A site that mixes exposed hydrophobic side chains with charged ones poses a chemical problem: a binder must cover the nonpolar surface while leaving each nearby charge either paired or in water. The target here, a Mor transcription activator domain-containing protein from Sphingomonadaceae, presented such a site, formed from both loops and helices.

Target sequence: MARPRTFRPEDIPIPPDAKPHESWPPMMLEMAAHIGPYDTLRLVDAFAGQEVYIPMDAGRSPFVEIVGSDKAAILSHVYGRERLPIPTGRNALLRARRQGVIAAIRAGRLTVVEGAAILRMARRHLSRLVNQTDEGTECQAAPLLVRPKDARQLEMFGEN

Starting binder sequence: SAELTDEELERTAAEAAERTARRNGLASGAEATKRMKRDDDLSDELWELFSDMVEEARRRKAQ

Structure prediction before any mutation:
Amino acid sequence: MARPRTFRPEDIPIPPDAKPHESWPPMMLEMAAHIGPYDTLRLVDAFAGQEVYIPMDAGRSPFVEIVGSDKAAILSHVYGRERLPIPTGRNALLRARRQGVIAAIRAGRLTVVEGAAILRMARRHLSRLVNQTDEGTECQAAPLLVRPKDARQLEMFGEN
Amino acid sequence: SAELTDEELERTAAEAAERTARRNGLASGAEATKRMKRDDDLSDELWELFSDMVEEARRRKAQ
């Protein structure tokens, strides 16, 4: 009766062509301007709600395993010597995963009924999303605000 | 209609995870789904197989 489900909604892959959305926490929009929305989402998924120290030395960065050396170096340049509070990003992650399922439905690989079951959402809501023209879901990532290294007071990011 | 029920979809998901585990030398489908969070190639493989199996199961159901 209470068998665990194979997939939870958080197991749905983040699409590689994920796009930023204006509802993202400001820190995620800033980070996406530097490393792209896909790798921002992966980083947030890995460290959700944690405060992460970012060394100046990119080779020691906890981000290398997630985003690769080049993007980790960019983040160390921008955020070096900071304790970066990573937002939970729950709504941003769900939105991105949902877009992946919608793309599969539009491609005929899933039906709306099947996609709704995978996403654990109402069929009529998913049907509306599938049938929308997607005019407002992409937003430009905000330019990253560069903080001086000597200003060591961390500003709280993420409003989620 | 031919679309899969929730139970059929879950069986397909479980079978896809088990097949992915076998292909990758993992002990179980549960291990595959746990590891895919940190392994993009494994995640892509599992989700592609699952999608293909859903399409095939729907095709069989429609016959």

The binder was a 63-residue minibinder with three helices, and each candidate carried one mutation made in the best design so far. All structures and binding outcomes described here were computed predictions, and none was measured experimentally.

## Candidate 1: R58->E

In the starting design, binder R58 in helix 3 formed a salt bridge with target E114, lay against T111 and donated a hydrogen bond to the backbone of R109. Reversing its charge was predicted to be severely damaging, and the starting design was retained. The variant could not be placed reliably on the target. Glutamate would be expected to repel E114, and it cannot donate the backbone hydrogen bond.

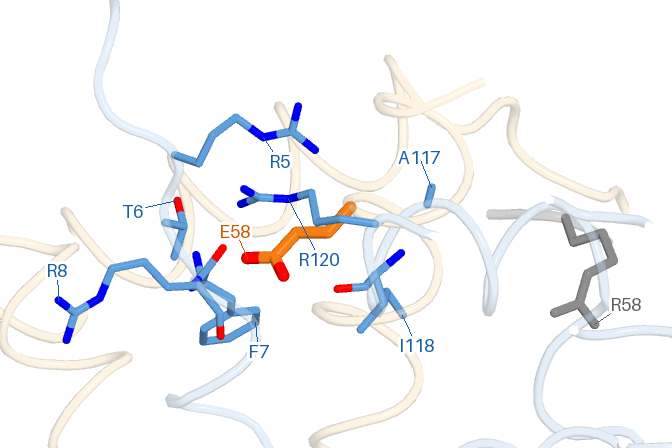
R58->E laid onto the earlier design's pose, with the old side chain in gray, the new one in orange and target residues, including R5, F7, I118 and R120, in blue. The close-ups each come from a single predicted structure, whose polar contacts are dashed; a bond that most other predictions lack is treated as absent in the text.

## Candidate 2: A13->Q

Binder A13, in helix 1, rested against target T6 and F7. With glutamine there, predicted binding was greatly reduced, and the mutation was dropped. No dependable model of the complex emerged. The space beside this target loop probably accommodated a methyl group but not a longer, polar side chain.

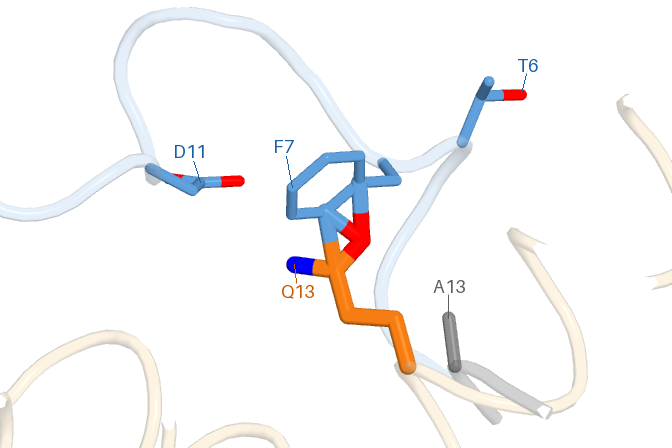
A13->Q with target T6, F7 and D11.

## Candidate 3: E55->A

Binder E55, in helix 3, lay along target R109 and formed a salt bridge with it. The alanine variant outperformed the starting design in silico and became the best design so far.

A55 still touched R109, and the binder shifted on the target. Binder W47 gained contact with target L110, binder S51 met target R109, and binder R58 formed a hydrogen bond to the backbone of target G108. Packing was lost between binder L4, L9 and T33 and target E114, I118 and F7, respectively. The smaller, helix-favoring residue may have let helix 3 settle against the target loop in a way that outweighed these losses.

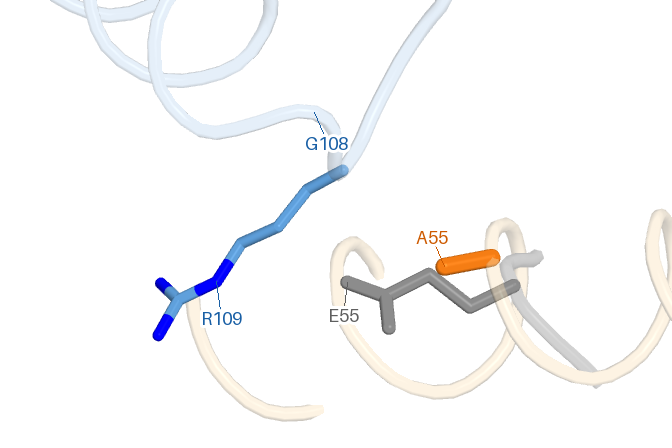
E55->A with target G108 and R109.

## Candidate 4: E10->D

Binder E10, in helix 1, contacted target R5 and hydrogen bonded to both the backbone and the side chain of T6. Shortening it to aspartate left predicted binding essentially unchanged, and E10 was kept. D10 gave up the bonds to T6 and formed a salt bridge with R5, suggesting that one polar arrangement roughly compensated for the other.

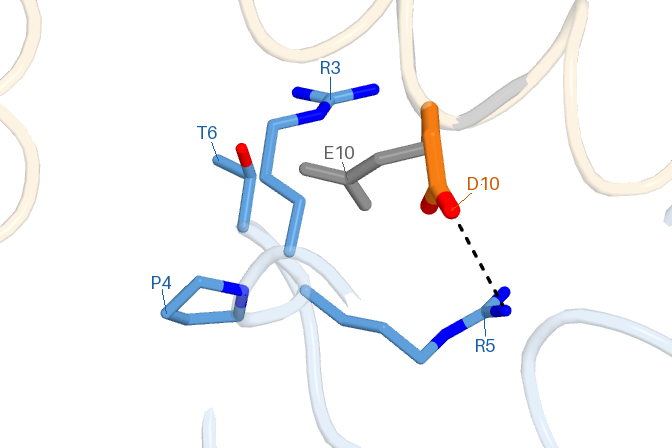
E10->D with target R3, P4, R5 and T6.

## Candidate 5: R58->Y

In the design carrying A55, binder R58 bonded to the backbone of target G108, lay across T111 and E114, and paired with the charge of E114. Tyrosine underperformed by a wide margin in silico and was not adopted. Its contacts could not be assigned with confidence. The ring offered bulk, but presumably replaced neither the charge nor the hydrogen-bonding geometry of arginine.

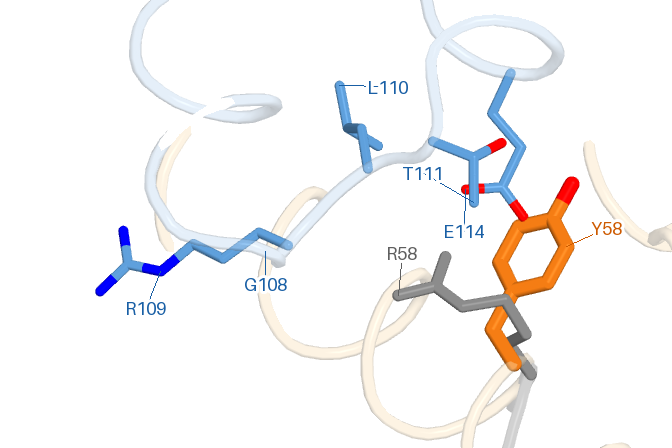
R58->Y laid onto the earlier design's pose, with target G108 to T111 and E114.

## Candidate 6: R58->L

Leucine was next substituted for binder R58, putting an aliphatic side chain where arginine had met target G108, T111 and E114. Predicted binding fell sharply, so arginine stayed. The binder's position on the target became uncertain. Leucine suits a helix well, which suggested that helix propensity and nonpolar surface were insufficient without the polar tip of arginine.

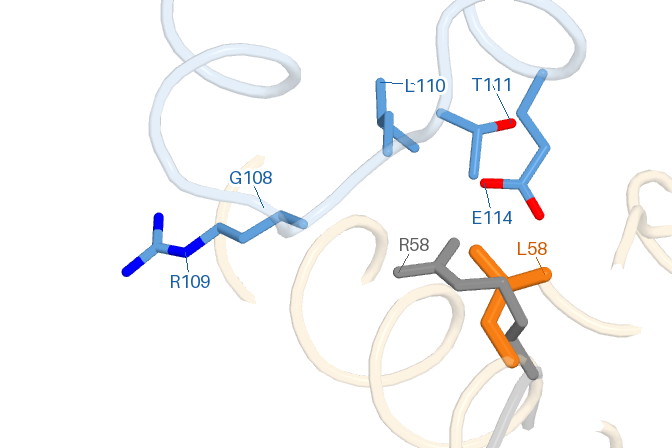
R58->L superimposed on the earlier design's pose, with target G108 to T111 and E114.

## Candidate 7: R58->T

This mutation exchanged binder R58, with its reach to target G108 and E114, for a short residue bearing a hydroxyl group. It was predicted to be highly damaging and was discarded. No reliable bound arrangement was obtained. Threonine lacks the charge and was probably too short to span these partners, and its branching may also have disfavored the helix.

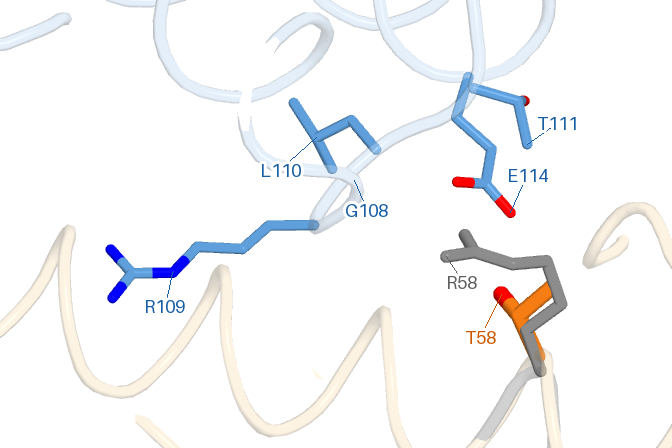
R58->T laid onto the earlier design's pose, beside target G108 to T111 and E114.

## Candidate 8: K37->N

Binder K37, in helix 2, had been close to the like charge of target R8 at the start, and in the best design so far it formed a salt bridge with target D11. Asparagine greatly reduced predicted binding, and lysine was retained. The modelled complex was too uncertain to interpret. Loss of the pairing with D11 was a plausible cause, as was the low helix propensity of asparagine.

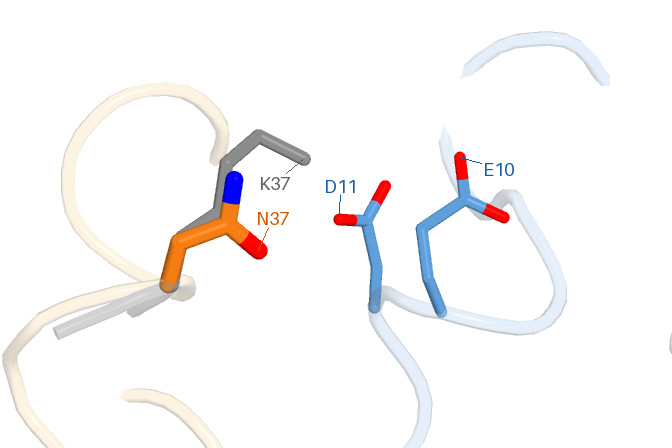
K37->N with the target's E10 and D11.

## Candidate 9: L4->Y

Binder L4, in the loop before helix 1, used its backbone to hydrogen bond with target E114. The tyrosine variant fell far behind in silico and was set aside. Y4 lay against E114, the backbone bond was absent, and the binder had moved. Accommodating the larger ring may have drawn the loop out of its hydrogen-bonding position.

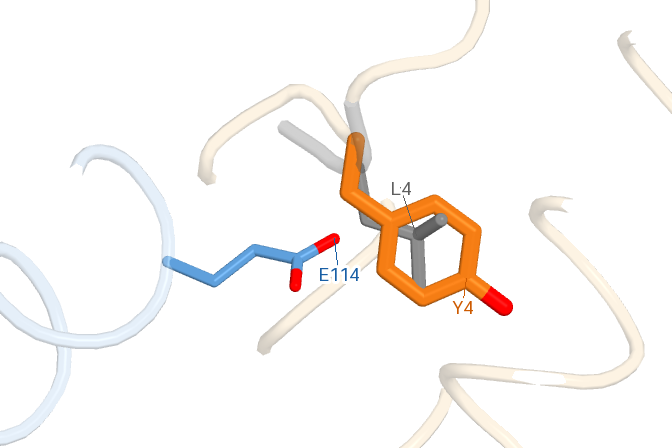
L4->Y with target E114.

## Candidate 10: A14->T

Binder A14, in helix 1, made only glancing contact with target T6. Threonine was predicted to be tolerated, with no clear gain, and was not carried forward. T14 formed a hydrogen bond to T6. This bond may have merely repaid the cost of removing water from the hydroxyl groups and placing a branched residue in a helix.

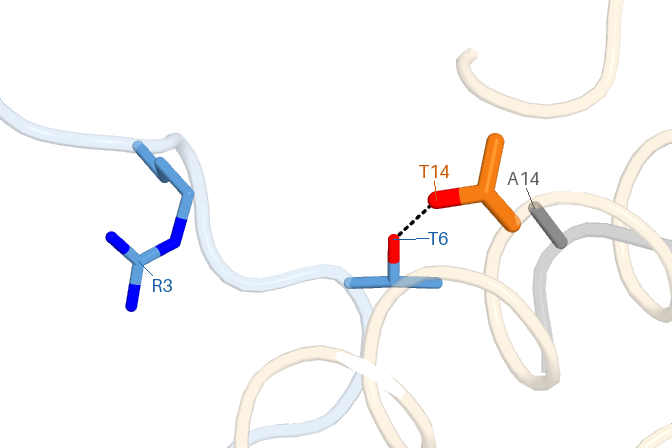
A14->T with target R3 and T6.

## Candidate 11: L46->G

Binder L46, in helix 3, sat against target F7. Removing its side chain caused a large reduction in predicted binding, and leucine was kept. The variant had no well-defined placement on the target. Glycine probably left F7 less well covered while also loosening the helix, and this candidate could not separate the two effects.

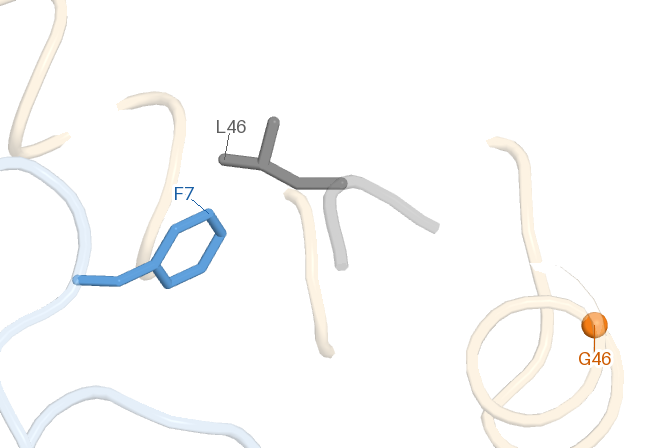
L46->G laid onto the earlier design's pose, with target F7.

## Candidate 12: D52->E

Binder D52, in helix 3, formed a salt bridge with target R109. Lengthening it by one methylene group was predicted to be advantageous, and E52 joined A55 in the best design so far. E52 only grazed R109, and binder A13 lost its contact with target F7, so the contacts did not explain the gain. The greater helix propensity of glutamate was one possible contribution.

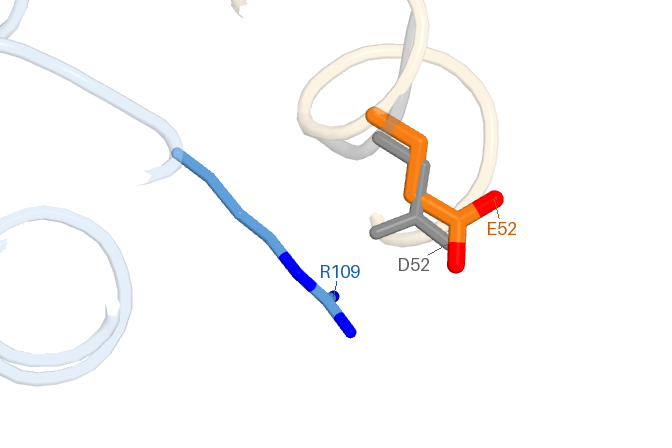
D52->E with target R109.

## Candidate 13: L9->Y

Binder L9, in helix 1, leaned on target E114. With tyrosine in its place, the design strongly underperformed in silico, and L9 remained. No trustworthy interface was modelled. The larger, more rigid side chain may have crowded the space around E114, which binder E3, L4 and R58 also approached.

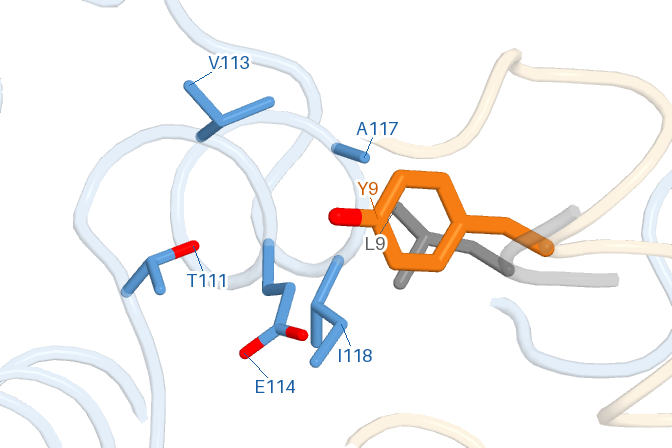
L9->Y with target T111, V113, E114, A117 and I118.

## Candidate 14: E3->F

Binder E3, in the N-terminal loop, lay across target T111, V113 and E114. Phenylalanine was predicted to be very damaging and was not retained. The binding mode was unresolved, leaving the cause unclear. Although an aromatic ring might seem suited to V113, this spot may have required a flexible side chain whose tip could stay in water.

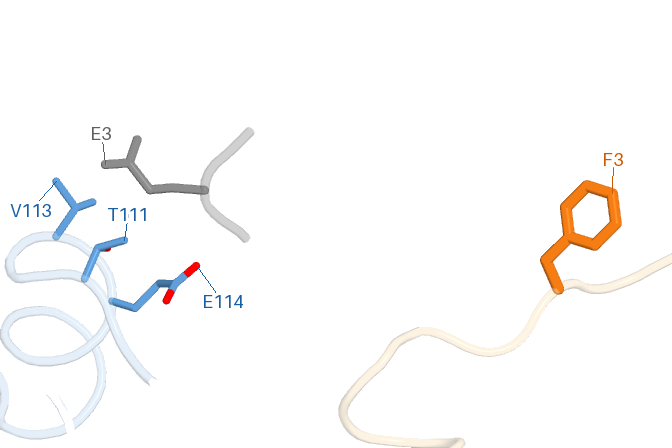
E3->F superimposed on the earlier design's pose, with target T111, V113 and E114.

## Candidate 15: D44->Q

Binder D44, early in helix 3, scarcely reached target P13. Predicted binding was improved by glutamine, which was carried forward together with E52 and A55.

Q44 nestled against target P13 and P16 and hydrogen bonded to the backbone of I14. Nearby, binder D40 gained a hydrogen bond to target Y38 and lost its salt bridge with target R42. The longer, neutral side chain probably suited this proline-rich loop because it could lie against the rings and, unlike aspartate, donate a hydrogen bond.

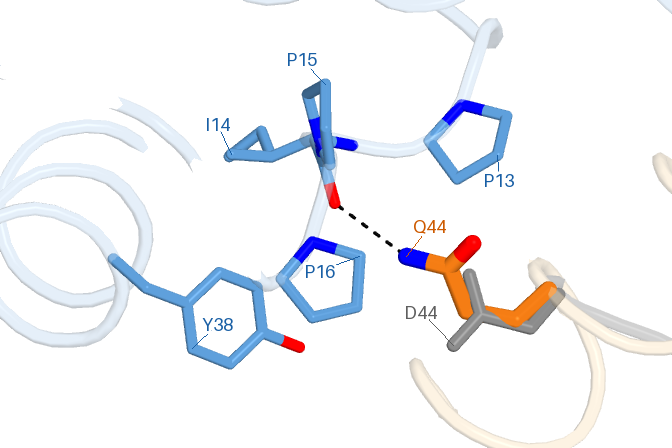
D44->Q with target P13, I14, P15, P16 and Y38.

## Candidate 16: R58->K

Binder R58 now bonded to the backbones of target G108 and R109, contacted T111 and E114, and kept its salt bridge with E114. Lysine, which carries the same charge, reduced predicted binding greatly and was not adopted.

K58 preserved the E114 interactions and the bond to R109, but no longer engaged G108 or T111. Elsewhere, binder S51 lost a hydrogen bond to target R109, and binder D40 regained its salt bridge with target R42. Taken with the other substitutions at this position, the result suggested that charge alone was insufficient and that the broad guanidinium group was needed to engage the loop and E114 together.

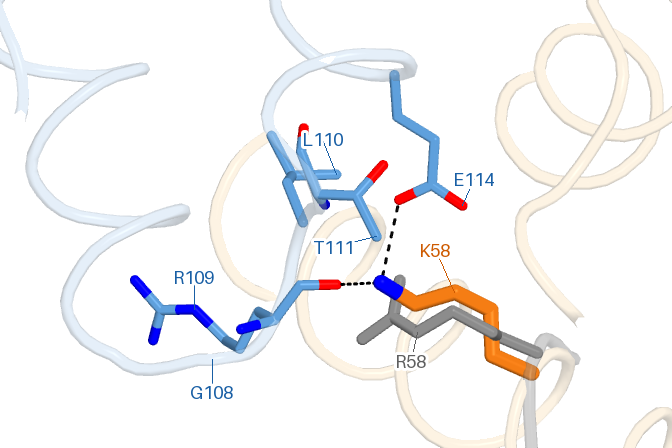
R58->K with target G108 to T111 and E114.

## The best design and the preferences of the site

The best design overall was candidate 15, which carried D44->Q + D52->E + E55->A. It far outperformed the starting design in silico, and its interface was predicted with confidence.

Final binder sequence: SAELTDEELERTAAEAAERTARRNGLASGAEATKRMKRDDDLSQELWELFSEMVAEARRRKAQ

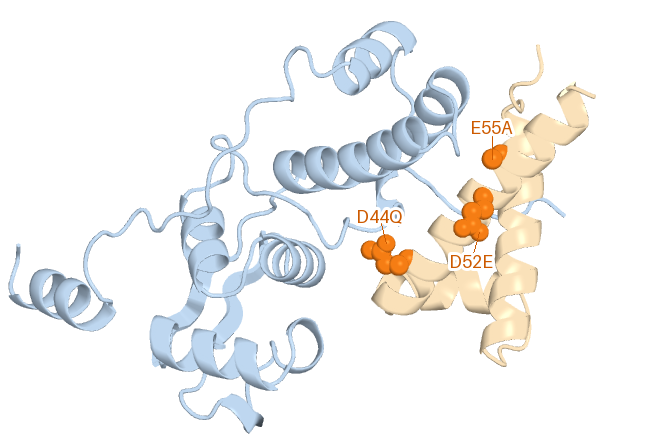
The whole final complex, with the target in pale blue, the binder in pale orange and the side chains that differ from the start as orange spheres.

The predictions favored a hydrophobic center flanked by specific polar contacts. Binder M36, L46, W47 and F50 covered target F7, with W47 extending to target I12, P13, V101 and L110, although only L46 among these was tested. On one flank, they favored arginine at binder position 58 to link target E114 with the backbone of G108 and R109. On the other, they favored glutamine at position 44 against the target's proline-rich loop and lysine at position 37 opposite target D11. Near target R109, alanine at binder position 55 and glutamate at 52 were preferred to the residues that had formed salt bridges there.

Binder positions 10 and 14 tolerated modest polar changes without predicted benefit, so a new salt bridge or hydrogen bond was not in itself an improvement. The predictions argued for keeping binder position 13 small, and against placing the tested aromatic residues at positions 3, 4 and 9, removing the side chain of L46, or replacing R58, even with lysine.